Biochemist: The target is a PIN domain-containing protein from Chloroflexota.

Target sequence: MMTPPRRLVDSGFLYALFDESAPQHHSARQVLDAQQATYFIPEVTLTEAAYLIRRSGGVDASLRFLDALIAFPKTFISILPQDMLRVREIMRSYTSARFDFVDCCIMALAERLEINSICTFDRRDFSIFRPIHIDHFDLLPHHPQGQTS

Starting minibinder: KMSLQEFWEALVDLAEEFLKAEEAAEGNEDARKARKASGEGEAAEEEIHMMFLLFTYLYFMLKEEEN

Structure prediction before any mutation:
Amino acid sequence: MMTPPRRLVDSGFLYALFDESAPQHHSARQVLDAQQATYFIPEVTLTEAAYLIRRSGGVDASLRFLDALIAFPKTFISILPQDMLRVREIMRSYTSARFDFVDCCIMALAERLEINSICTFDRRDFSIFRPIHIDHFDLLPHHPQGQTS
Amino acid sequence: KMSLQEFWEALVDLAEEFLKAEEAAEGNEDARKARKASGEGEAAEEEIHMMFLLFTYLYFMLKEEEN
Repeated sequence: MMTPPRRLVDSGFLYALFDESAPQHHSARQVLDAQQATYFIPEVTLTEAAYLIRRSGGVDASLRFLDALIAFPKTFISILPQDMLRVREIMRSYTSARFDFVDCCIMALAERLEINSICTFDRRDFSIFRPIHIDHFDLLPHHPQGQTS
Repeated sequence: KMSLQEFWEALVDLAEEFLKAEEAAEGNEDARKARKASGEGEAAEEEIHMMFLLFTYLYFMLKEEEN
């Protein structure tokens, strides 16, 4: 018996998914529509996504974001003390890469939860990082908008 | 006055001390029973989580000011 794939989402993906005016909205929808999956929203990415939505569309966009989030099937996950140590270790091991703090949180969570797939439009950090539980992350969507150009 | 980076380092130090205390209790049954009965481990972990939430809020608020 196969369980649906488990996917972590970053803030940019949530923003694109829940804001119909976002340039990458269609690409984010296609990821959801192509295959059923279980979505894990890190607490830290929820905070960042809410900030981005408010900045772009004010109170009205924020209310629509909340409605969409409530309706979206998901599992929220929090950083644990061991994840914080791992985040520090990742940042120290990859100093020259200058990873974004939120990306390091996602990397640590993915390792602890053994999640292989990351929904993101910012592939750089996740492509550089070498997780301990798999050879490399499966980054979704596979072919971001504008790939050929 | 504490910078955001100093806040982060202090938070991670607290997380590390928490994990050391959990390991020490795991290897000592009397200490483990006392820690569990007092709720000390749960309270410490909850405090660390609340500090992480505060750090995250400050991180994004300061990032907003730069933009």

Structural biologist: Every structure and binding effect discussed here is a computational prediction, not a measurement.

Biochemist: What does L14K + E64H do to the binder in the first round?

Structural biologist: Predicted binding is improved, and this becomes the template. In helix 3, binder E64 lay against the target's Y51 and formed a salt bridge with R54. Histidine gives up that bridge but keeps Y51, adds packing on L52, and hydrogen-bonds to E48 and, through a backbone interaction, R55. A polar ring plausibly suits this mixed surface. Binder position 14 has no stable target contact either way, though its contribution can't be separated.

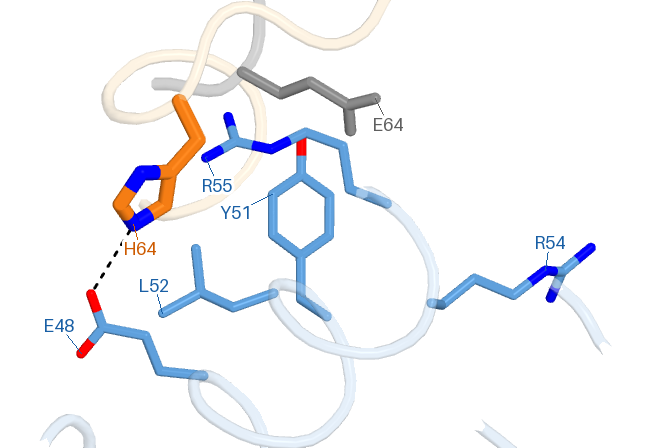
E64H beside target E48, Y51, L52, R54 and R55, with the old side chain gray, the new one orange and target residues blue. Throughout, dashed lines are the polar contacts of just the one model drawn; the description keeps to bonds found in a majority of the models.

Biochemist: Next is L11F + E45H.

Structural biologist: Predicted binding is greatly reduced, so the template stays. Position 11, in helix 1, rests on the target's M84 as either residue. Binder E45, in helix 3, only grazed the target's L80 and P81, whereas histidine sits against P81. The contacts don't explain the drop.

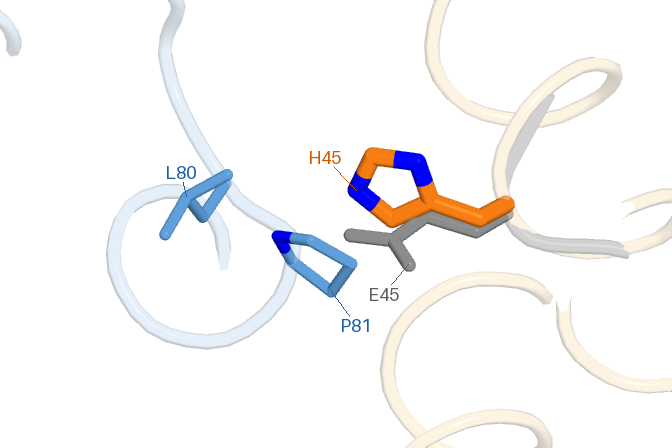
E45H with target L80 and P81.

Biochemist: And E16A + E45R?

Structural biologist: Predicted binding is essentially unchanged, and neither is kept. In helix 1, alanine retains E16's contact with the target's L85 but loses its salt bridge to R88. Binder E9 now pairs with that arginine, perhaps compensating. The new R45 merely brushes target L80.

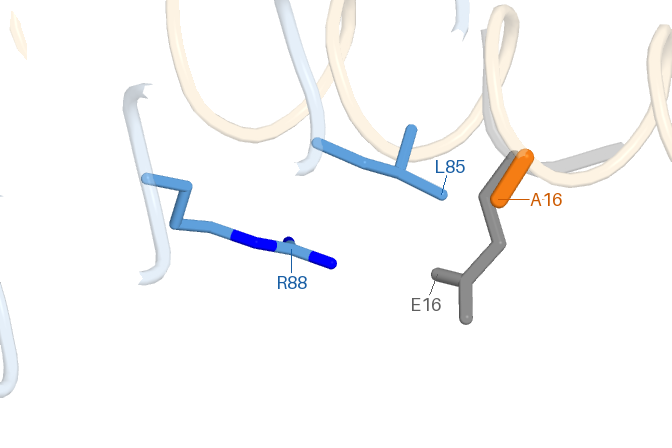
E16A with target L85 and R88.

Biochemist: How does E9W + F18Y fare?

Structural biologist: It reduces predicted binding and is dropped. In helix 1, tryptophan trades E9's salt bridge with the target's R92 for packing on R88. Binder position 18 stays on target P81, now carrying a hydroxyl. Either the lost charge or the added polarity could be responsible.

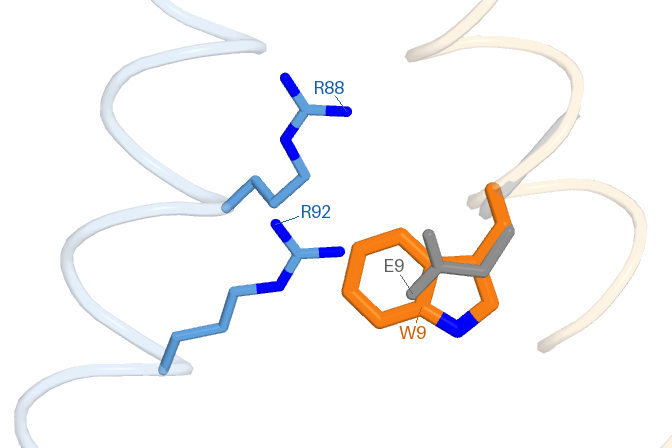
E9W with target R88 and R92.

Biochemist: What about L19V + F60I?

Structural biologist: This improves predicted binding and gives a new template. Valine keeps leucine's contacts with the target's P81, Q82 and L85. In helix 3, isoleucine retains target T47 and E48, leaves V44 and V102, and reaches Y51. Binder T56 regains contact with target T47, and binder Y59 gains a hydrogen bond to target F101's backbone, while binder E9 and V12 lose target R92 and L85, respectively. Removing the ring may let helix 3 settle better, but neither substitution is tested alone.

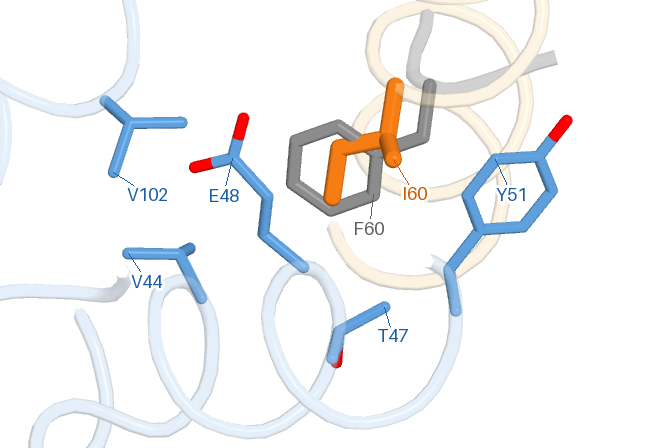
F60I with target V44, T47, E48, Y51 and V102.

Biochemist: On that template, what does E45L + L53R give?

Structural biologist: Predicted binding stays about level, so the template stands. Leucine sits on the target's P81 as glutamate did. In helix 3, arginine keeps L53's packing on target E43 and adds a salt bridge, but binder H49 loses its hydrogen bond to that glutamate. One polar interaction may simply replace another.

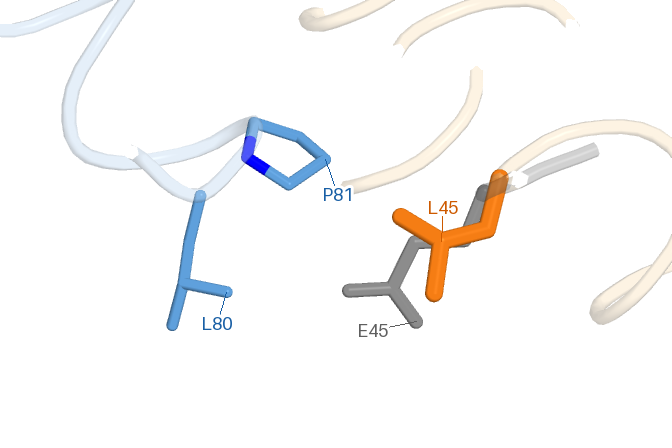
E45L with target L80 and P81.

Biochemist: Then Y59F + H64Q?

Structural biologist: Predicted binding is reduced, and the pair is discarded. Phenylalanine still lies against the target's F101 but, lacking a hydroxyl, loses the hydrogen bonds to D100 and the F101 backbone. Glutamine holds only target Y51, giving up E48, L52 and R55. Both losses probably matter, in unknown proportions.

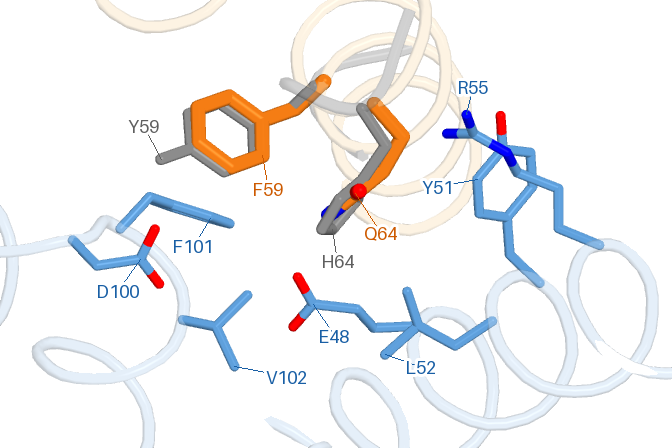
H64Q and Y59F with target E48, Y51, L52, R55, D100, F101 and V102.

Biochemist: What happens with L11I + E16V?

Structural biologist: There is no clear change in predicted binding, and no new template. Isoleucine only skims the target's M84, where leucine packed. Valine stays on target L85 without the R88 salt bridge, while binder E9 pairs with both R88 and R92. Again E16's charge looks dispensable, possibly because E9 covers for it.

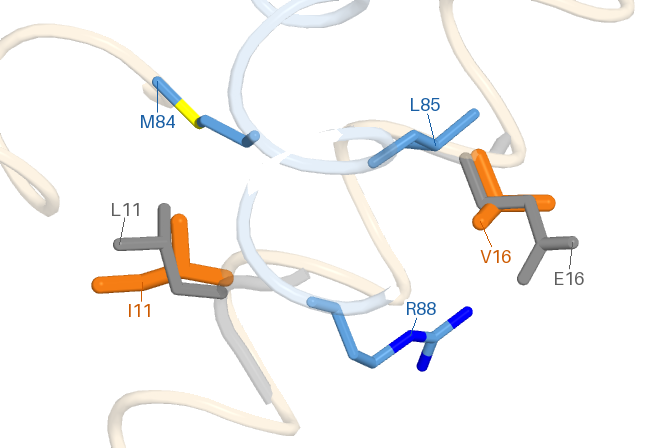
E16V and L11I with target M84, L85 and R88.

Biochemist: And L11R + Y59S?

Structural biologist: Predicted binding is sharply reduced, so neither carries forward. Arginine hardly reaches the target's M84. Serine loses tyrosine's hydrogen bonds to target D100 and F101 and most of its packing on F101, which binder T56 now contacts instead of T47. Serine is probably too short to do tyrosine's job, though a charge beside nonpolar M84 could also hurt.

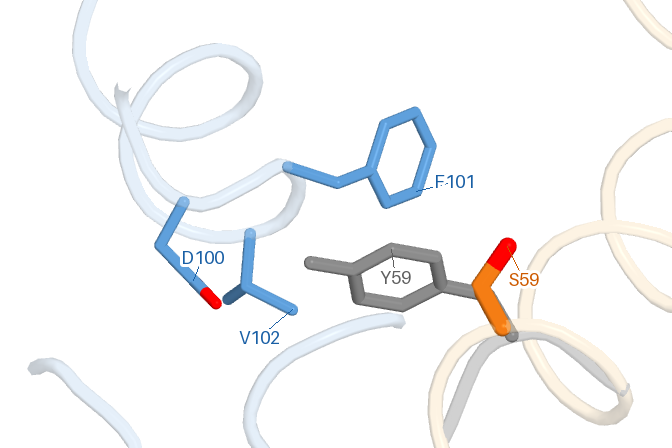
Y59S with target D100, F101 and V102.

Biochemist: How about L11S + E65A?

Structural biologist: Predicted binding is about the same, and the template remains. Serine gives up most of leucine's contact with the target's M84. In the binder's tail, alanine loses E65's faint contact with target R55. Position 11's packing thus seems expendable, which points toward Y59S in the previous round without ruling out harm from arginine.

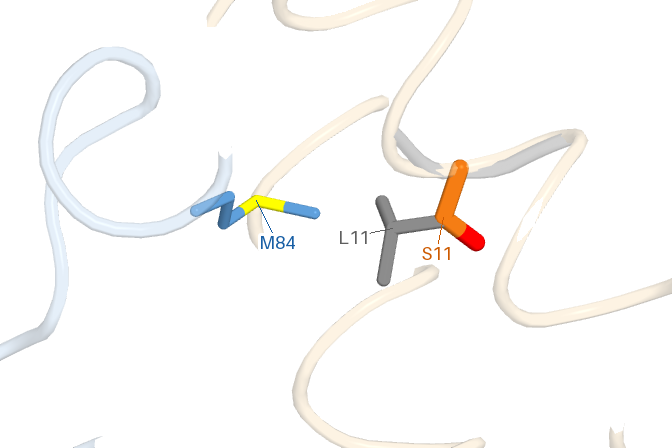
L11S with target M84.

Biochemist: What comes of M61Y + N67E?

Structural biologist: They leave predicted binding effectively unchanged and aren't adopted. Near the end of helix 3, tyrosine packs against the target's Y51, which methionine only brushed. The binder's terminal residue, previously without a stable partner, forms a salt bridge with target R55. Such peripheral contacts may be too exposed or mobile to add much.

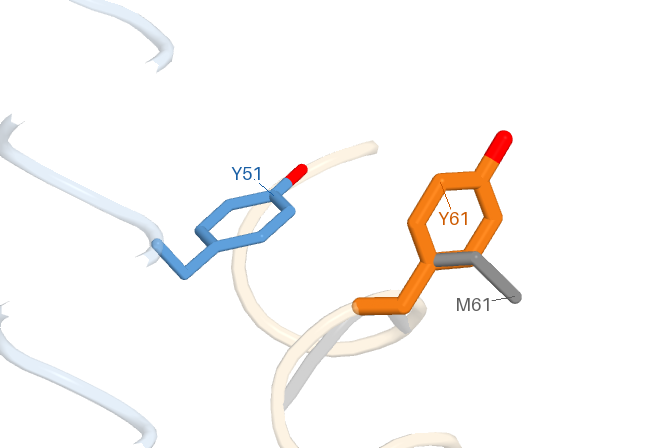
M61Y with target Y51.

Biochemist: Next comes F18K + N67Y.

Structural biologist: Predicted binding is reduced, and the template holds. Phenylalanine covered the target's P81, which lysine scarcely touches. Binder position 67 has no lasting contact either way, although neighboring E66 now meets target Y51. Losing the favorable packing of an aromatic ring on proline is the likelier cause.

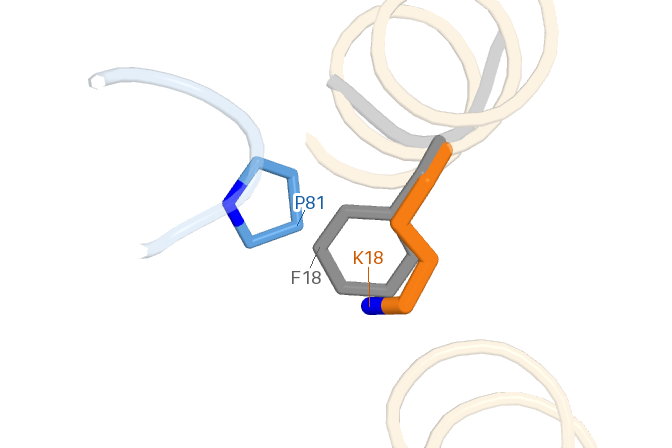
F18K with target P81.

Biochemist: What does E45D + I60Y do?

Structural biologist: It greatly reduces predicted binding and is set aside. The shorter aspartate nearly loses the target's P81. Tyrosine keeps target T47 and E48, swaps Y51 for V102, and hydrogen-bonds to V44's backbone. However, binder T56 loses T47, and binder Y59 loses its bond to F101's backbone. Both contacts arrived in the round with F60I, so a ring here may unsettle its neighbors.

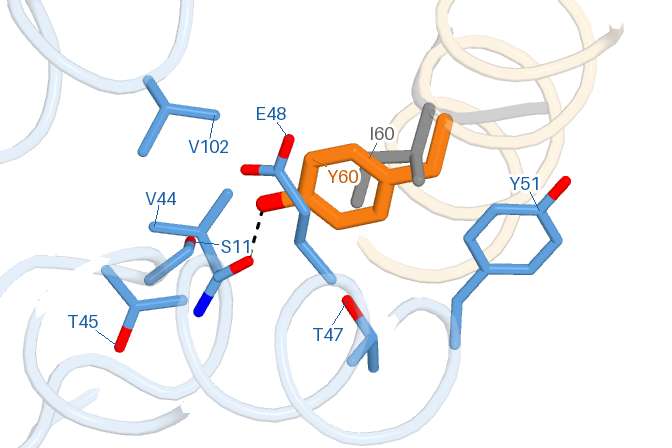
I60Y with target S11, V44, T45, T47, E48, Y51 and V102.

Biochemist: And I60Y + H64E?

Structural biologist: Predicted binding is again much reduced, leaving the template in place. Tyrosine now hydrogen-bonds to the target's E48 and packs on E48, Y51 and V102 rather than T47, and binder Y59 again loses its backbone bond to F101. Glutamate packs on target Y51 and R55 and forms a salt bridge with R55, but forfeits histidine's E48 and L52 contacts. Two large drops implicate I60Y, though it never appears alone.

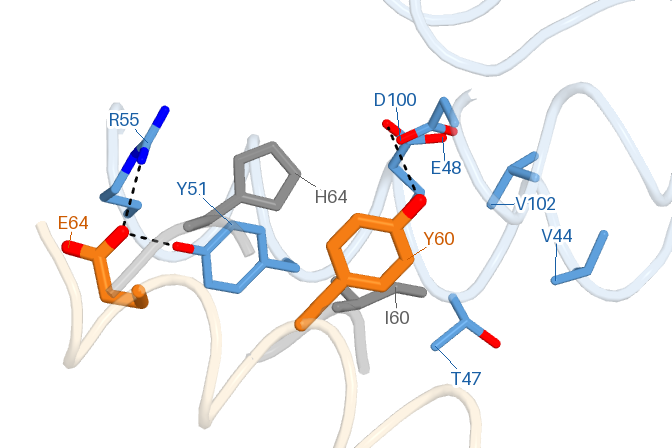
I60Y and H64E with target V44, T47, E48, Y51, R55, D100 and V102.

Biochemist: What about L11F + I48V?

Structural biologist: With these, predicted binding is reduced, so they aren't kept. Position 11 still contacts the target's M84, and position 48, in helix 3, still contacts P81 and M84. Around them, binder W8 leaves M84 and gains target R88 and M91, while binder F52 and T56 lose target V44 and T47, respectively. Both rounds with L11F lose ground, hinting at crowding, although the smaller valine may contribute.

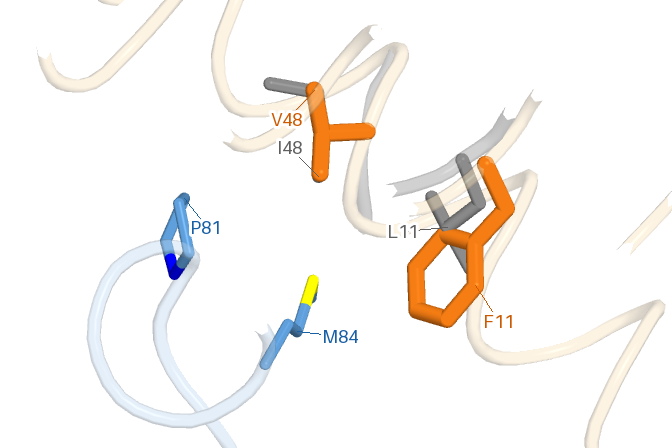
I48V and L11F with target P81 and M84.

Biochemist: How does A15W + F52Y turn out?

Structural biologist: Predicted binding is greatly reduced, and the pair is rejected. No reliable bound arrangement emerges, so the new contacts are unknown. In the template, helix 1's A15 sits against the target's P81 and M84, while helix 3's F52 nestles among target V44, I79, M84, F101 and C105. Tryptophan may not fit where alanine did, and a hydroxyl may be costly in that nonpolar pocket.

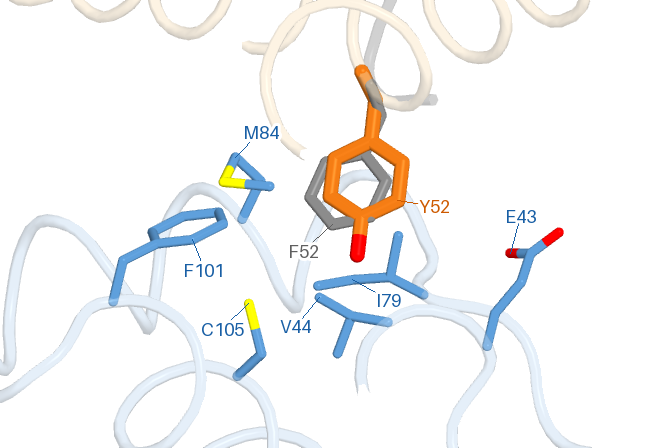
F52Y with target E43, V44, I79, M84, F101 and C105.

Biochemist: And I60Q + K63E?

Structural biologist: That reduces predicted binding, and the template is retained. Glutamine keeps the target's T47 and E48 but loses Y51. Binder K63 formed salt bridges with target E48 and D100, whereas glutamate puts a negative charge near D100. Binder Y59 also loses its hydrogen bonds. Repulsion is a plausible cause, alongside poorer packing at position 60.

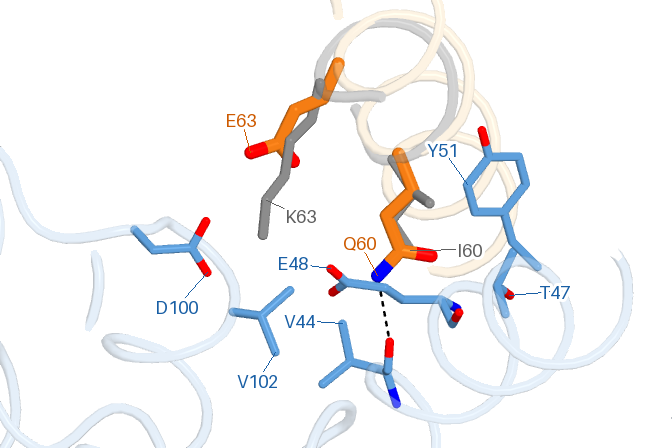
I60Q and K63E with target V44, T47, E48, Y51, D100 and V102.

Biochemist: What does V19Y + K63L give?

Structural biologist: Predicted binding is strongly reduced, so neither is carried forward. Tyrosine keeps the target's Q82 and L85 but loses P81. Leucine cannot form lysine's salt bridges and hardly contacts target E48 or D100. Both rounds removing K63 fare worse, suggesting its charge matters, though tyrosine's bulk may add to this drop.

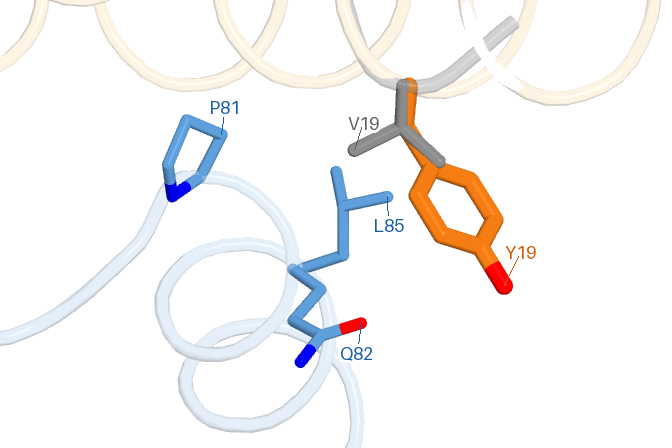
V19Y with target P81, Q82 and L85.

Biochemist: Which design is best overall?

Structural biologist: The template carrying L14K + L19V + F60I + E64H. Its predicted binding is greatly improved over the start, with a confidently modelled interface.

Final sequence: KMSLQEFWEALVDKAEEFVKAEEAAEGNEDARKARKASGEGEAAEEEIHMMFLLFTYLYIMLKHEEN

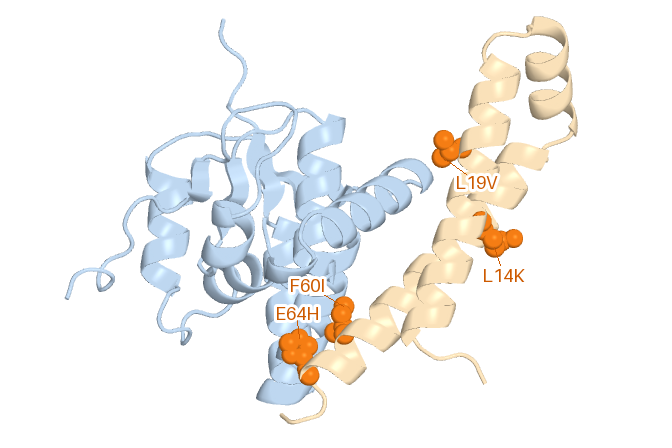
The whole final complex, with the target pale blue, the binder pale orange and side chains that differ from the start as orange spheres.

Biochemist: So what does this target want from a binder?

Structural biologist: The predictions favor nonpolar packing around the target's P81, M84 and F101. The binder supplies it with aromatic F18 and F52, small A15, aliphatic V19 and I48, and the never-varied W8 and F55. Around the target's acidic E48 and D100, they favor Y59 with both ring and hydroxyl, an aliphatic I60, a positive K63, and H64 reaching from E48 to Y51, L52 and R55.

Binder positions 16, 53, 61 and 65 appear more forgiving, and extra salt bridges at the edges bring no clear predicted gain. Because substitutions come in pairs, individual preferences remain inferences. The predictions argue against large rings at binder positions 11, 15, 19 and 60, a hydroxyl at 52, lysine at 18, stripping Y59 or H64 of their hydrogen bonds, and removing or reversing the charge at 63.